An arginine on a loop of the target, an ester cyclase from Rhodospirillales, stands out at a site otherwise rich in prolines and small helical residues. All structures and effects described here come from computational prediction rather than measurement, and real binding may differ.

Target sequence: MALLRATKAKSREGSVSDQTESHKALIRAHYEATINHFDPAKIDAQVAPDFVDHGSPGEAVRGPTGVKSQIASLHAAFPDLHVVVVDMIAEGDRVAVRSRFRGTHRGPFRGITPTGARIDVTGTFFWAIERGRIKERWGLLDTQCLLRQLGVP

Starting minibinder, 90 residues: MSSFIKRTRRTKRTLEKRYEELKKEGAGLSDDPELRELLRMIEKSFDILEKALDDSEESDDDLPEEDFNILVRSIRYNLGQYIKNLRKRQ

Structure prediction before any mutation:
């Protein structure tokens, strides 16, 4: 009885830890496929067809195509774009990430001509995962900091 | 393969030839950190454009033409920056 319970508890704890680590690994791989590199095949595998990024009101990014379009625009604006994960926690089907985005403004960005300015901004994002794929995202970059770094009033 | 994709690949090849010419012109300054960083950015931008073009040919995932045009504009801008900075050192 005691041995069977201990074995069962250990198995259940290991299974929960494996799922949580799998969700964290998916989000880390997603940052690699989108920000640190550009890998359309991995984006297609990682992102649910009905994915929604609940970013700015009225202009949600949708599906793998929406992700690729958003990321292509960012890489055009910041060819040296890079992200470092600062904090990551996960529970159930949710992952929360605090990250640092760095780059140099050397291409078109939201109607702003290249300034040559370096950016270093924090982003905080909350991710929902469903059936091993990224289903939803909420969160924001520090836009005030970003605009200040670009020299925009 | 669409005519836009064919034209964009031709543009990419033309820009790559110009890039190689500029790299040769700047070969005596290969240790300059600012010039090296610009070259690295340009190379990454070519890689991204190539991957975006390949994705459009290999799947039914169609990125807007605007996305390709923005990538091309970024490459042209940074080639211009490389030229400007190279001439400052000569």
């Amino acid at each position: 009885m005691a041995l069977l319970r201990a074995t069962k508890a250990k198995s259940r704890e290991g299974s929960v830890s494996d799922q949580t680590e799998s969700h964290k690994a998916l989000i880390r791989a997603h940052y690699e496929a989108t920000i640190n590199h550009f890998d359309p095949a991995k984006i297609d595998a990682q992102v649910a067809p009905d994915f929604v990024d609940h970013g700015s009101p009225g202009e949600a990014v949708r599906g793998p195509t929406g992700v690729k379009s958003q990321i292509a625009s960012l890489h055009a604006a910041f060819p040296d774009l890079h992200v470092v994960v600062v904090d990551m926690i996960a529970e159930g089907d949710r992952v929360a990430v605090r990250s640092r985005f760095r780059g140099t403004h050397r291409g078109p960005f939201r109607g702003i001509t290249p300034t040559g300015a370096r950016i270093d901004v924090t982003g905080t994002f909350f991710w929902a995962i469903e059936r091993g794929r990224i289903k939803e995202r909420w969160g924001l970059l520090d836009t005030q900091c970003l605009l200040r770094q670009l020299g925009v009033p | 393969m669409s005519s836009f994709i064919k034209r964009t690949r031709r543009t990419k090849r033309t820009l790559e030839k110009r890039y190689e010419e500029l790299k040769k012109e700047g070969a005596g300054l290969s240790d300059d950190p600012e010039l090296r960083e610009l070259l690295r950015m340009i190379e990454k931008s070519f890689d991204i454009l190539e991957k975006a073009l390949d994705d459009s040919e290999e799947s039914d995932d169609d990125l807007p033409e605007e996305d390709f045009n923005i990538l091309v504009r970024s490459i042209r801008y940074n080639l211009g920056q490389y030229i400007k900075n190279l001439r400052k050192r000569q």

That arginine, target R106, meets binder L38 and M41 from helix 2 and Y77 and N78 from helix 3. Helix 2 continues past target P79, H75, F38 and P40, the connecting loop reaches target T65 and K68, and helix 3 returns along target S69 and A76. Each step mutates the baseline, the best binder so far, and is compared with it. Residues belong to the binder unless labelled as the target's.

Step 1, S45->V in helix 2, is predicted to diminish binding sharply. The serine only grazes target P79, and the valine variant cannot be placed reliably on the target. So slight a contact does not explain the loss in this background.

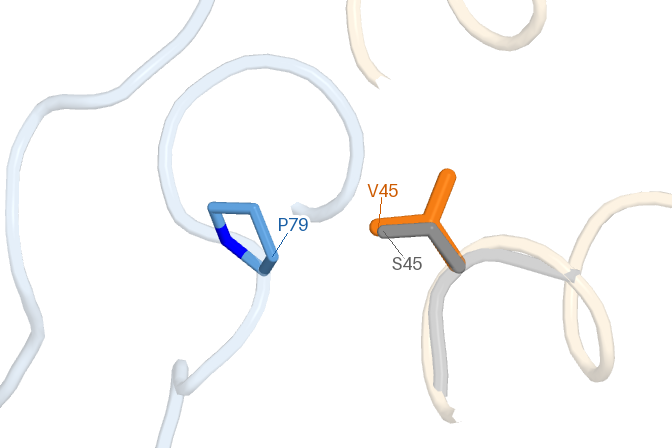
S45->V overlaid on the baseline pose near target P79, with the old side chain gray, the new one orange and target residues blue. Each close-up shows one of several predicted models, with close polar atoms joined by dashes; the discussion ignores those that don't recur across predictions.

Step 2, D62->E in the loop, leaves expected affinity about the same. Either acid merely brushes target T65, so the extra methylene has little to act on.

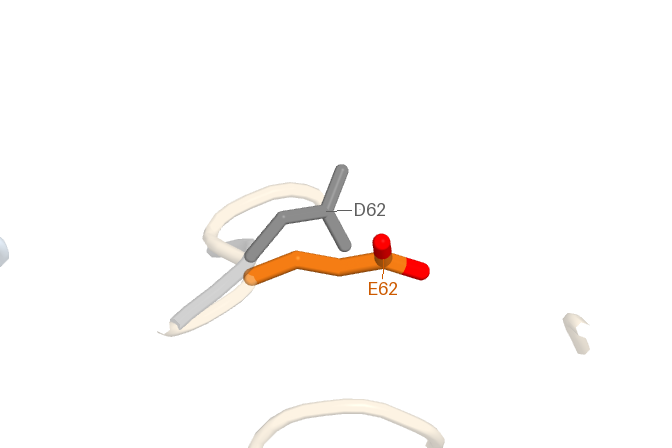
D62->E, with no target residue close enough to draw.

With Y77->K in helix 3, step 3 gives a far poorer predicted binder. The tyrosine lies against target R106 and P114, whereas the variant has no dependable pose. Lysine probably fails by removing a flat aromatic surface and bringing positive charge beside the arginine.

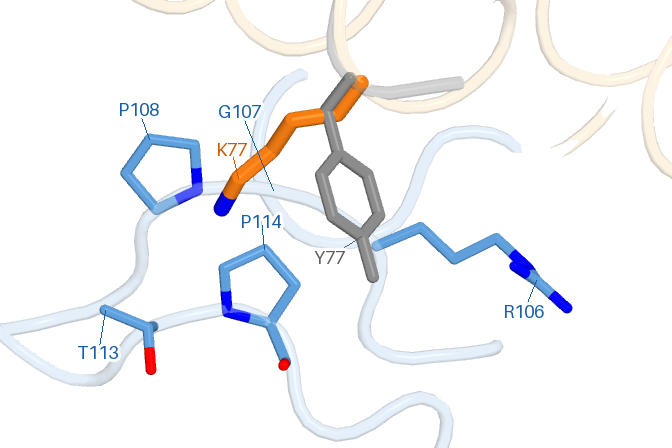
Y77->K overlaid on the baseline pose near target R106, P108 and P114.

In step 4, K44->T in helix 2 is expected to reduce affinity greatly. The lysine hydrogen bonds to the backbone of target N36 and L81. Threonine is presumably too short to reach such partners, and the binder's placement becomes uncertain.

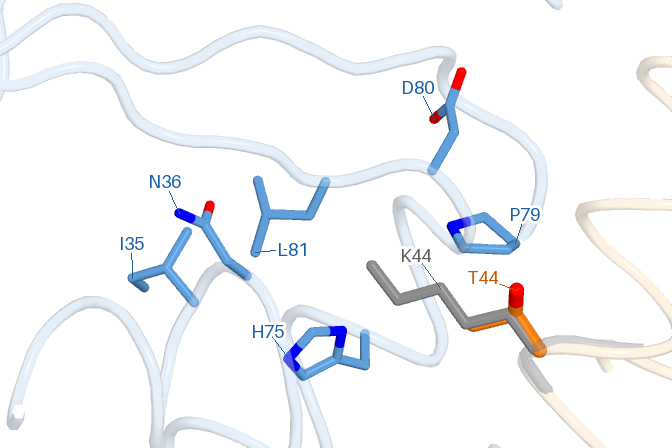
K44->T overlaid on the baseline pose near target N36, H75 and L81.

Step 5, E50->G in helix 2, is predicted to boost binding and enters the baseline. Neither residue holds a steady contact with the target, so the contacts leave this gain unexplained.

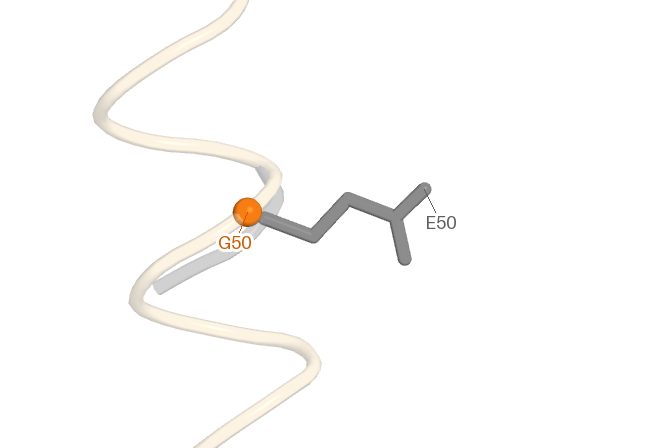
E50->G, with no target residue in drawing range.

Step 6 combines L38->Y, I48->N, D62->S and S74->D, yielding a much poorer predicted binder with no reliable pose. In the baseline, L38 rests on target R106, I48 covers target F38 and H75, and D62 skims target T65. S74 fits against target A76 and hydrogen bonds to its backbone. Making position 48 polar or replacing that hydroxyl with a carboxylate could be costly, but no mutation is isolated.

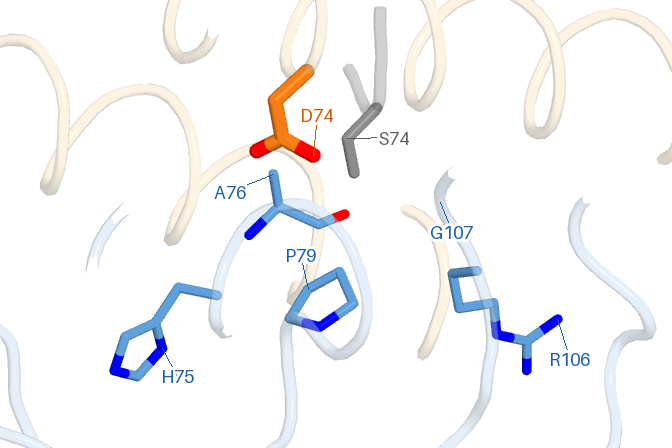
S74->D near target H75, A76 and R106.

Predicted binding hardly moves in step 7, R40->K. This helix 2 position keeps its positive charge and has no lasting target contact in either form.

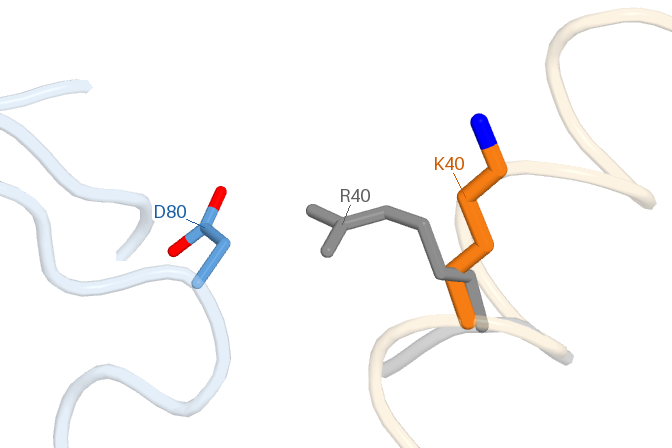
R40->K, shown with target D80.

Step 8, D67->V in helix 3, is expected to enhance affinity and is carried forward with G50. The aspartate touches and hydrogen bonds to target S69, while valine keeps only the packing. The bond may be worth less than the cost of stripping water from a charged group.

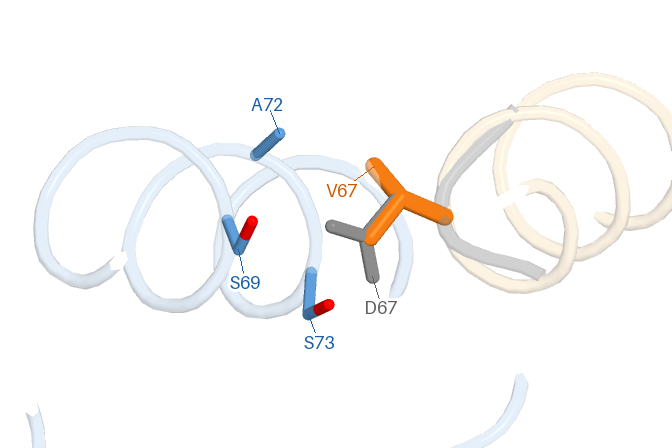
D67->V beside target S69, A72 and S73.

Together, E37->D, D55->E, L71->M and N78->K in step 9 are predicted to diminish binding substantially. Position 37 trades a like-charge approach to target D80 for a salt bridge with target R106, and position 55 keeps its bridge to target K68. However, M71 only grazes target A72 and A76, where leucine sits firmly on the latter. K78 lies against target P79 and R106, but the backbone hydrogen bond shifts from target R106 to target A76.

Elsewhere, M41 gains target T104, K44 loses its bond to target L81, and I70 leaves target A76 and P108. Looser helix 3 packing may outweigh the new salt bridge, though no single mutation can be blamed.

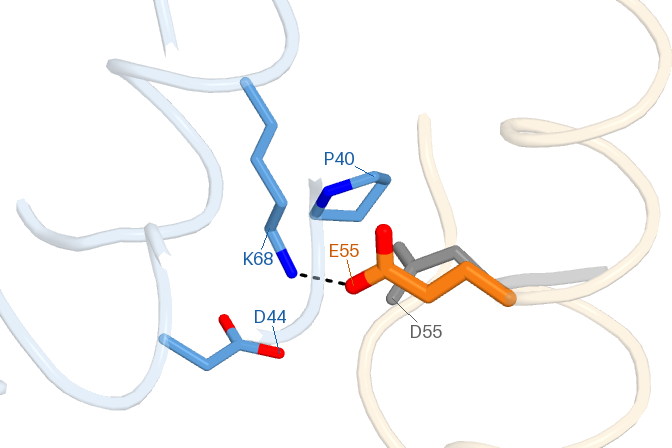
D55->E among target P40, D44 and K68.

Step 10, R87->K, makes a comparable predicted binder. Neither basic residue engages the target steadily from the far end of helix 3.

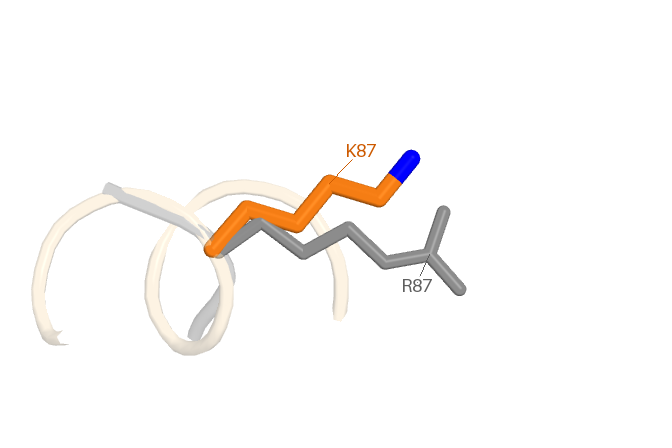
R87->K, with no target residue near enough to show.

In step 11, R73->M in helix 3 has little effect on expected affinity. Both side chains lean on target P108, suggesting that this contact uses their aliphatic length more than any charge. The baseline retains arginine.

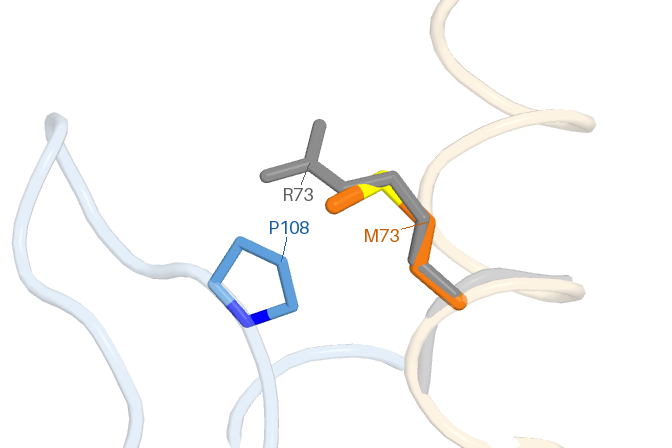
R73->M next to target P108.

Step 12 introduces I48->L, L63->E, Y77->F and Q81->L, which are expected to reduce affinity severely. Beforehand, I48 contacts target F38 and H75, L63 target K68 and S69, and Y77 target R106 and P114, while Q81 just reaches target R106. Afterwards, no pose is trustworthy. Charging the loop's leucine position, reshaping position 48 or removing the tyrosine hydroxyl might contribute, but the effects cannot be separated.

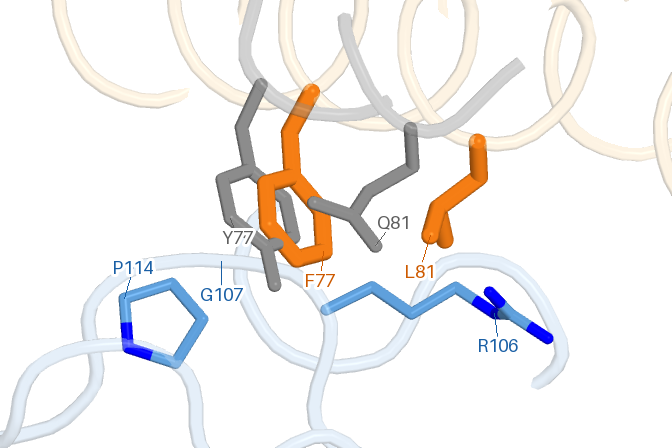
Y77->F and Q81->L near target R106, G107 and P114.

Step 13, K44->V, produces a far poorer predicted binder. The lysine's hydrogen bond to the backbone of target L81 gives way to a glancing contact with target P79. As with threonine, a short branched residue seems unable to replace a long hydrogen bond donor.

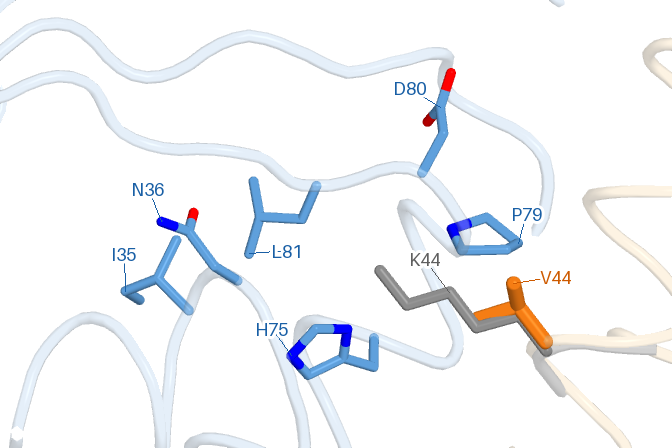
K44->V near target H75, P79 and L81.

I5->V in helix 1, step 14, leaves predicted binding essentially unchanged and is not kept. Neither residue has a persistent target contact, and a new contact between P64 and target S69 brings no evident benefit.

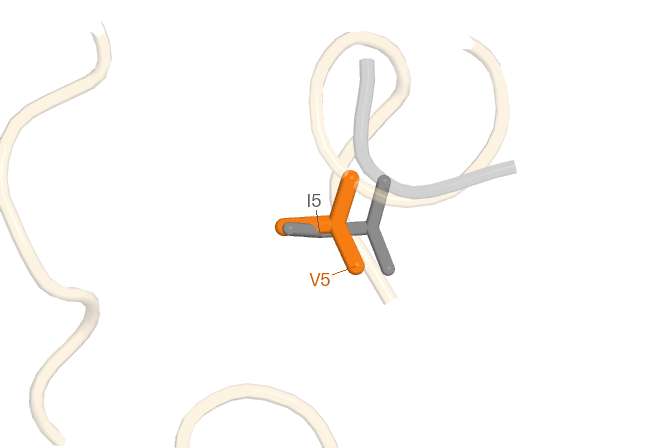
I5->V, with no target residue close enough to appear.

In step 15, M41->E in helix 2 is predicted to diminish binding strongly. Methionine nestles among target P79, D80 and R106. Glutamate still touches the first two and forms a salt bridge with the arginine, but puts its negative charge beside target D80. Although L71 gains target A72, I70 loses target A76, and both I70 and R73 lose target P108. A neutral side chain apparently suits this mixed-charge patch better.

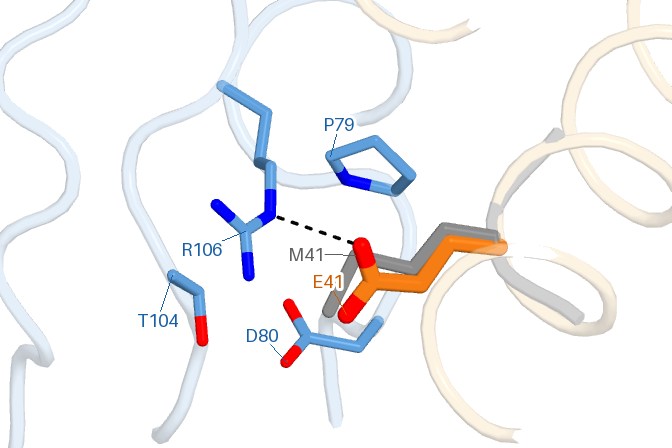
M41->E among target P79, D80, T104 and R106.

A large drop in expected affinity follows L71->D in step 16. The helix 3 leucine covers target A76, and the variant finds no convincing pose. A short, charged side chain is probably a poor partner for the alanine's methyl group.

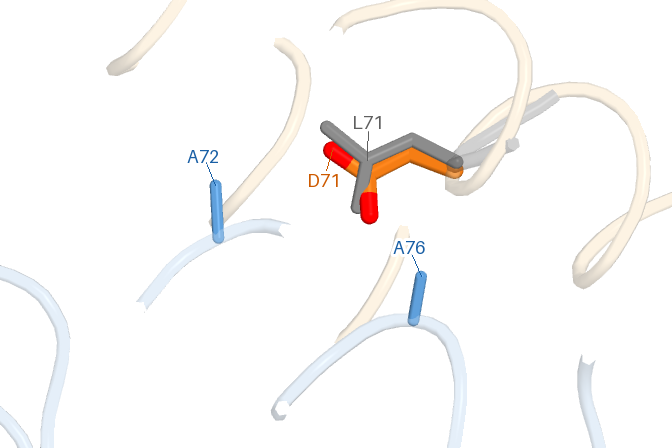
L71->D overlaid on the baseline pose near target A72 and A76.

Step 17 combines R18->E, S45->V, I48->V and I70->E, yielding a better predicted binder that becomes the baseline. Position 18, in helix 1, has no steady target contact either way. V45 now packs against target P79, and V48 adds target A72 while keeping target F38 and H75. E70 turns packing on target S73 into a hydrogen bond, retains target P108 and gives up target A76. Meanwhile, K44 switches its hydrogen bond from the backbone of target L81 to target H75, and L38 leaves target R106.

S45->V, very damaging alone in step 1, is thus accommodated here. The smaller V48, one helical turn away, may make room for it, but the background also now includes G50 and V67, and no mutation can be credited individually.

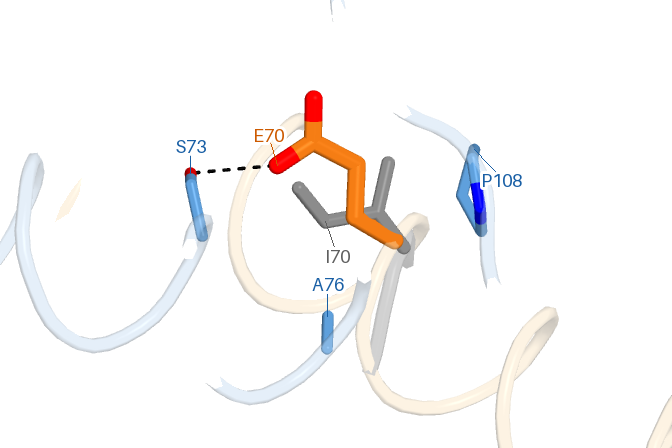
I70->E beside target S73, A76 and P108.

The best design overall carries R18->E, S45->V, I48->V, E50->G, D67->V and I70->E. It is a far better predicted binder than the start, with a confidently modelled interface.

Final sequence: MSSFIKRTRRTKRTLEKEYEELKKEGAGLSDDPELRELLRMIEKVFDVLGKALDDSEESDDDLPEEVFNELVRSIRYNLGQYIKNLRKRQ

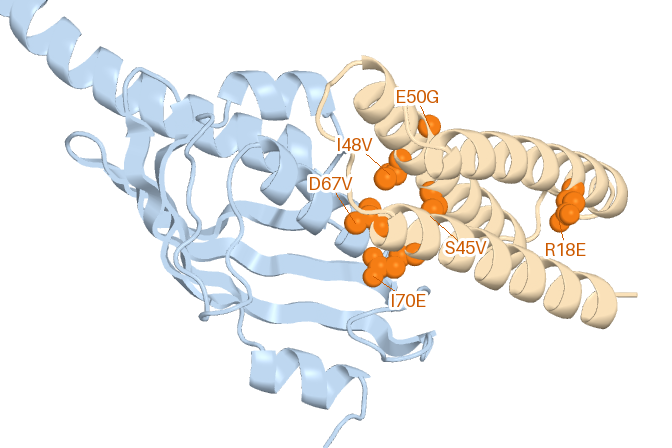
The final complex, with the target pale blue, the binder pale orange and side chains that differ from the start as orange spheres.

Against this target, the predictions favor neutral packing around target R106: a flexible hydrophobic M41 and an aromatic Y77. They also favor a long hydrogen bond donor at 44, leucine at 71 over target A76, and valine rather than aspartate at 67 against target S69. Valines at 45 and 48 and a glutamate at 70 are supported only as part of a combination. The modelled interface also retains bonds from S74 and N78 to the target backbone and a salt bridge from D55 to target K68, none tested alone.

The predictions argue against shortening K44 to a branched residue, placing acids at 41 or 71, or replacing Y77 with lysine. A new salt bridge to target R106 is not enough to raise expected affinity when packing is lost elsewhere, and conservative swaps at or beyond the edge of the interface change little.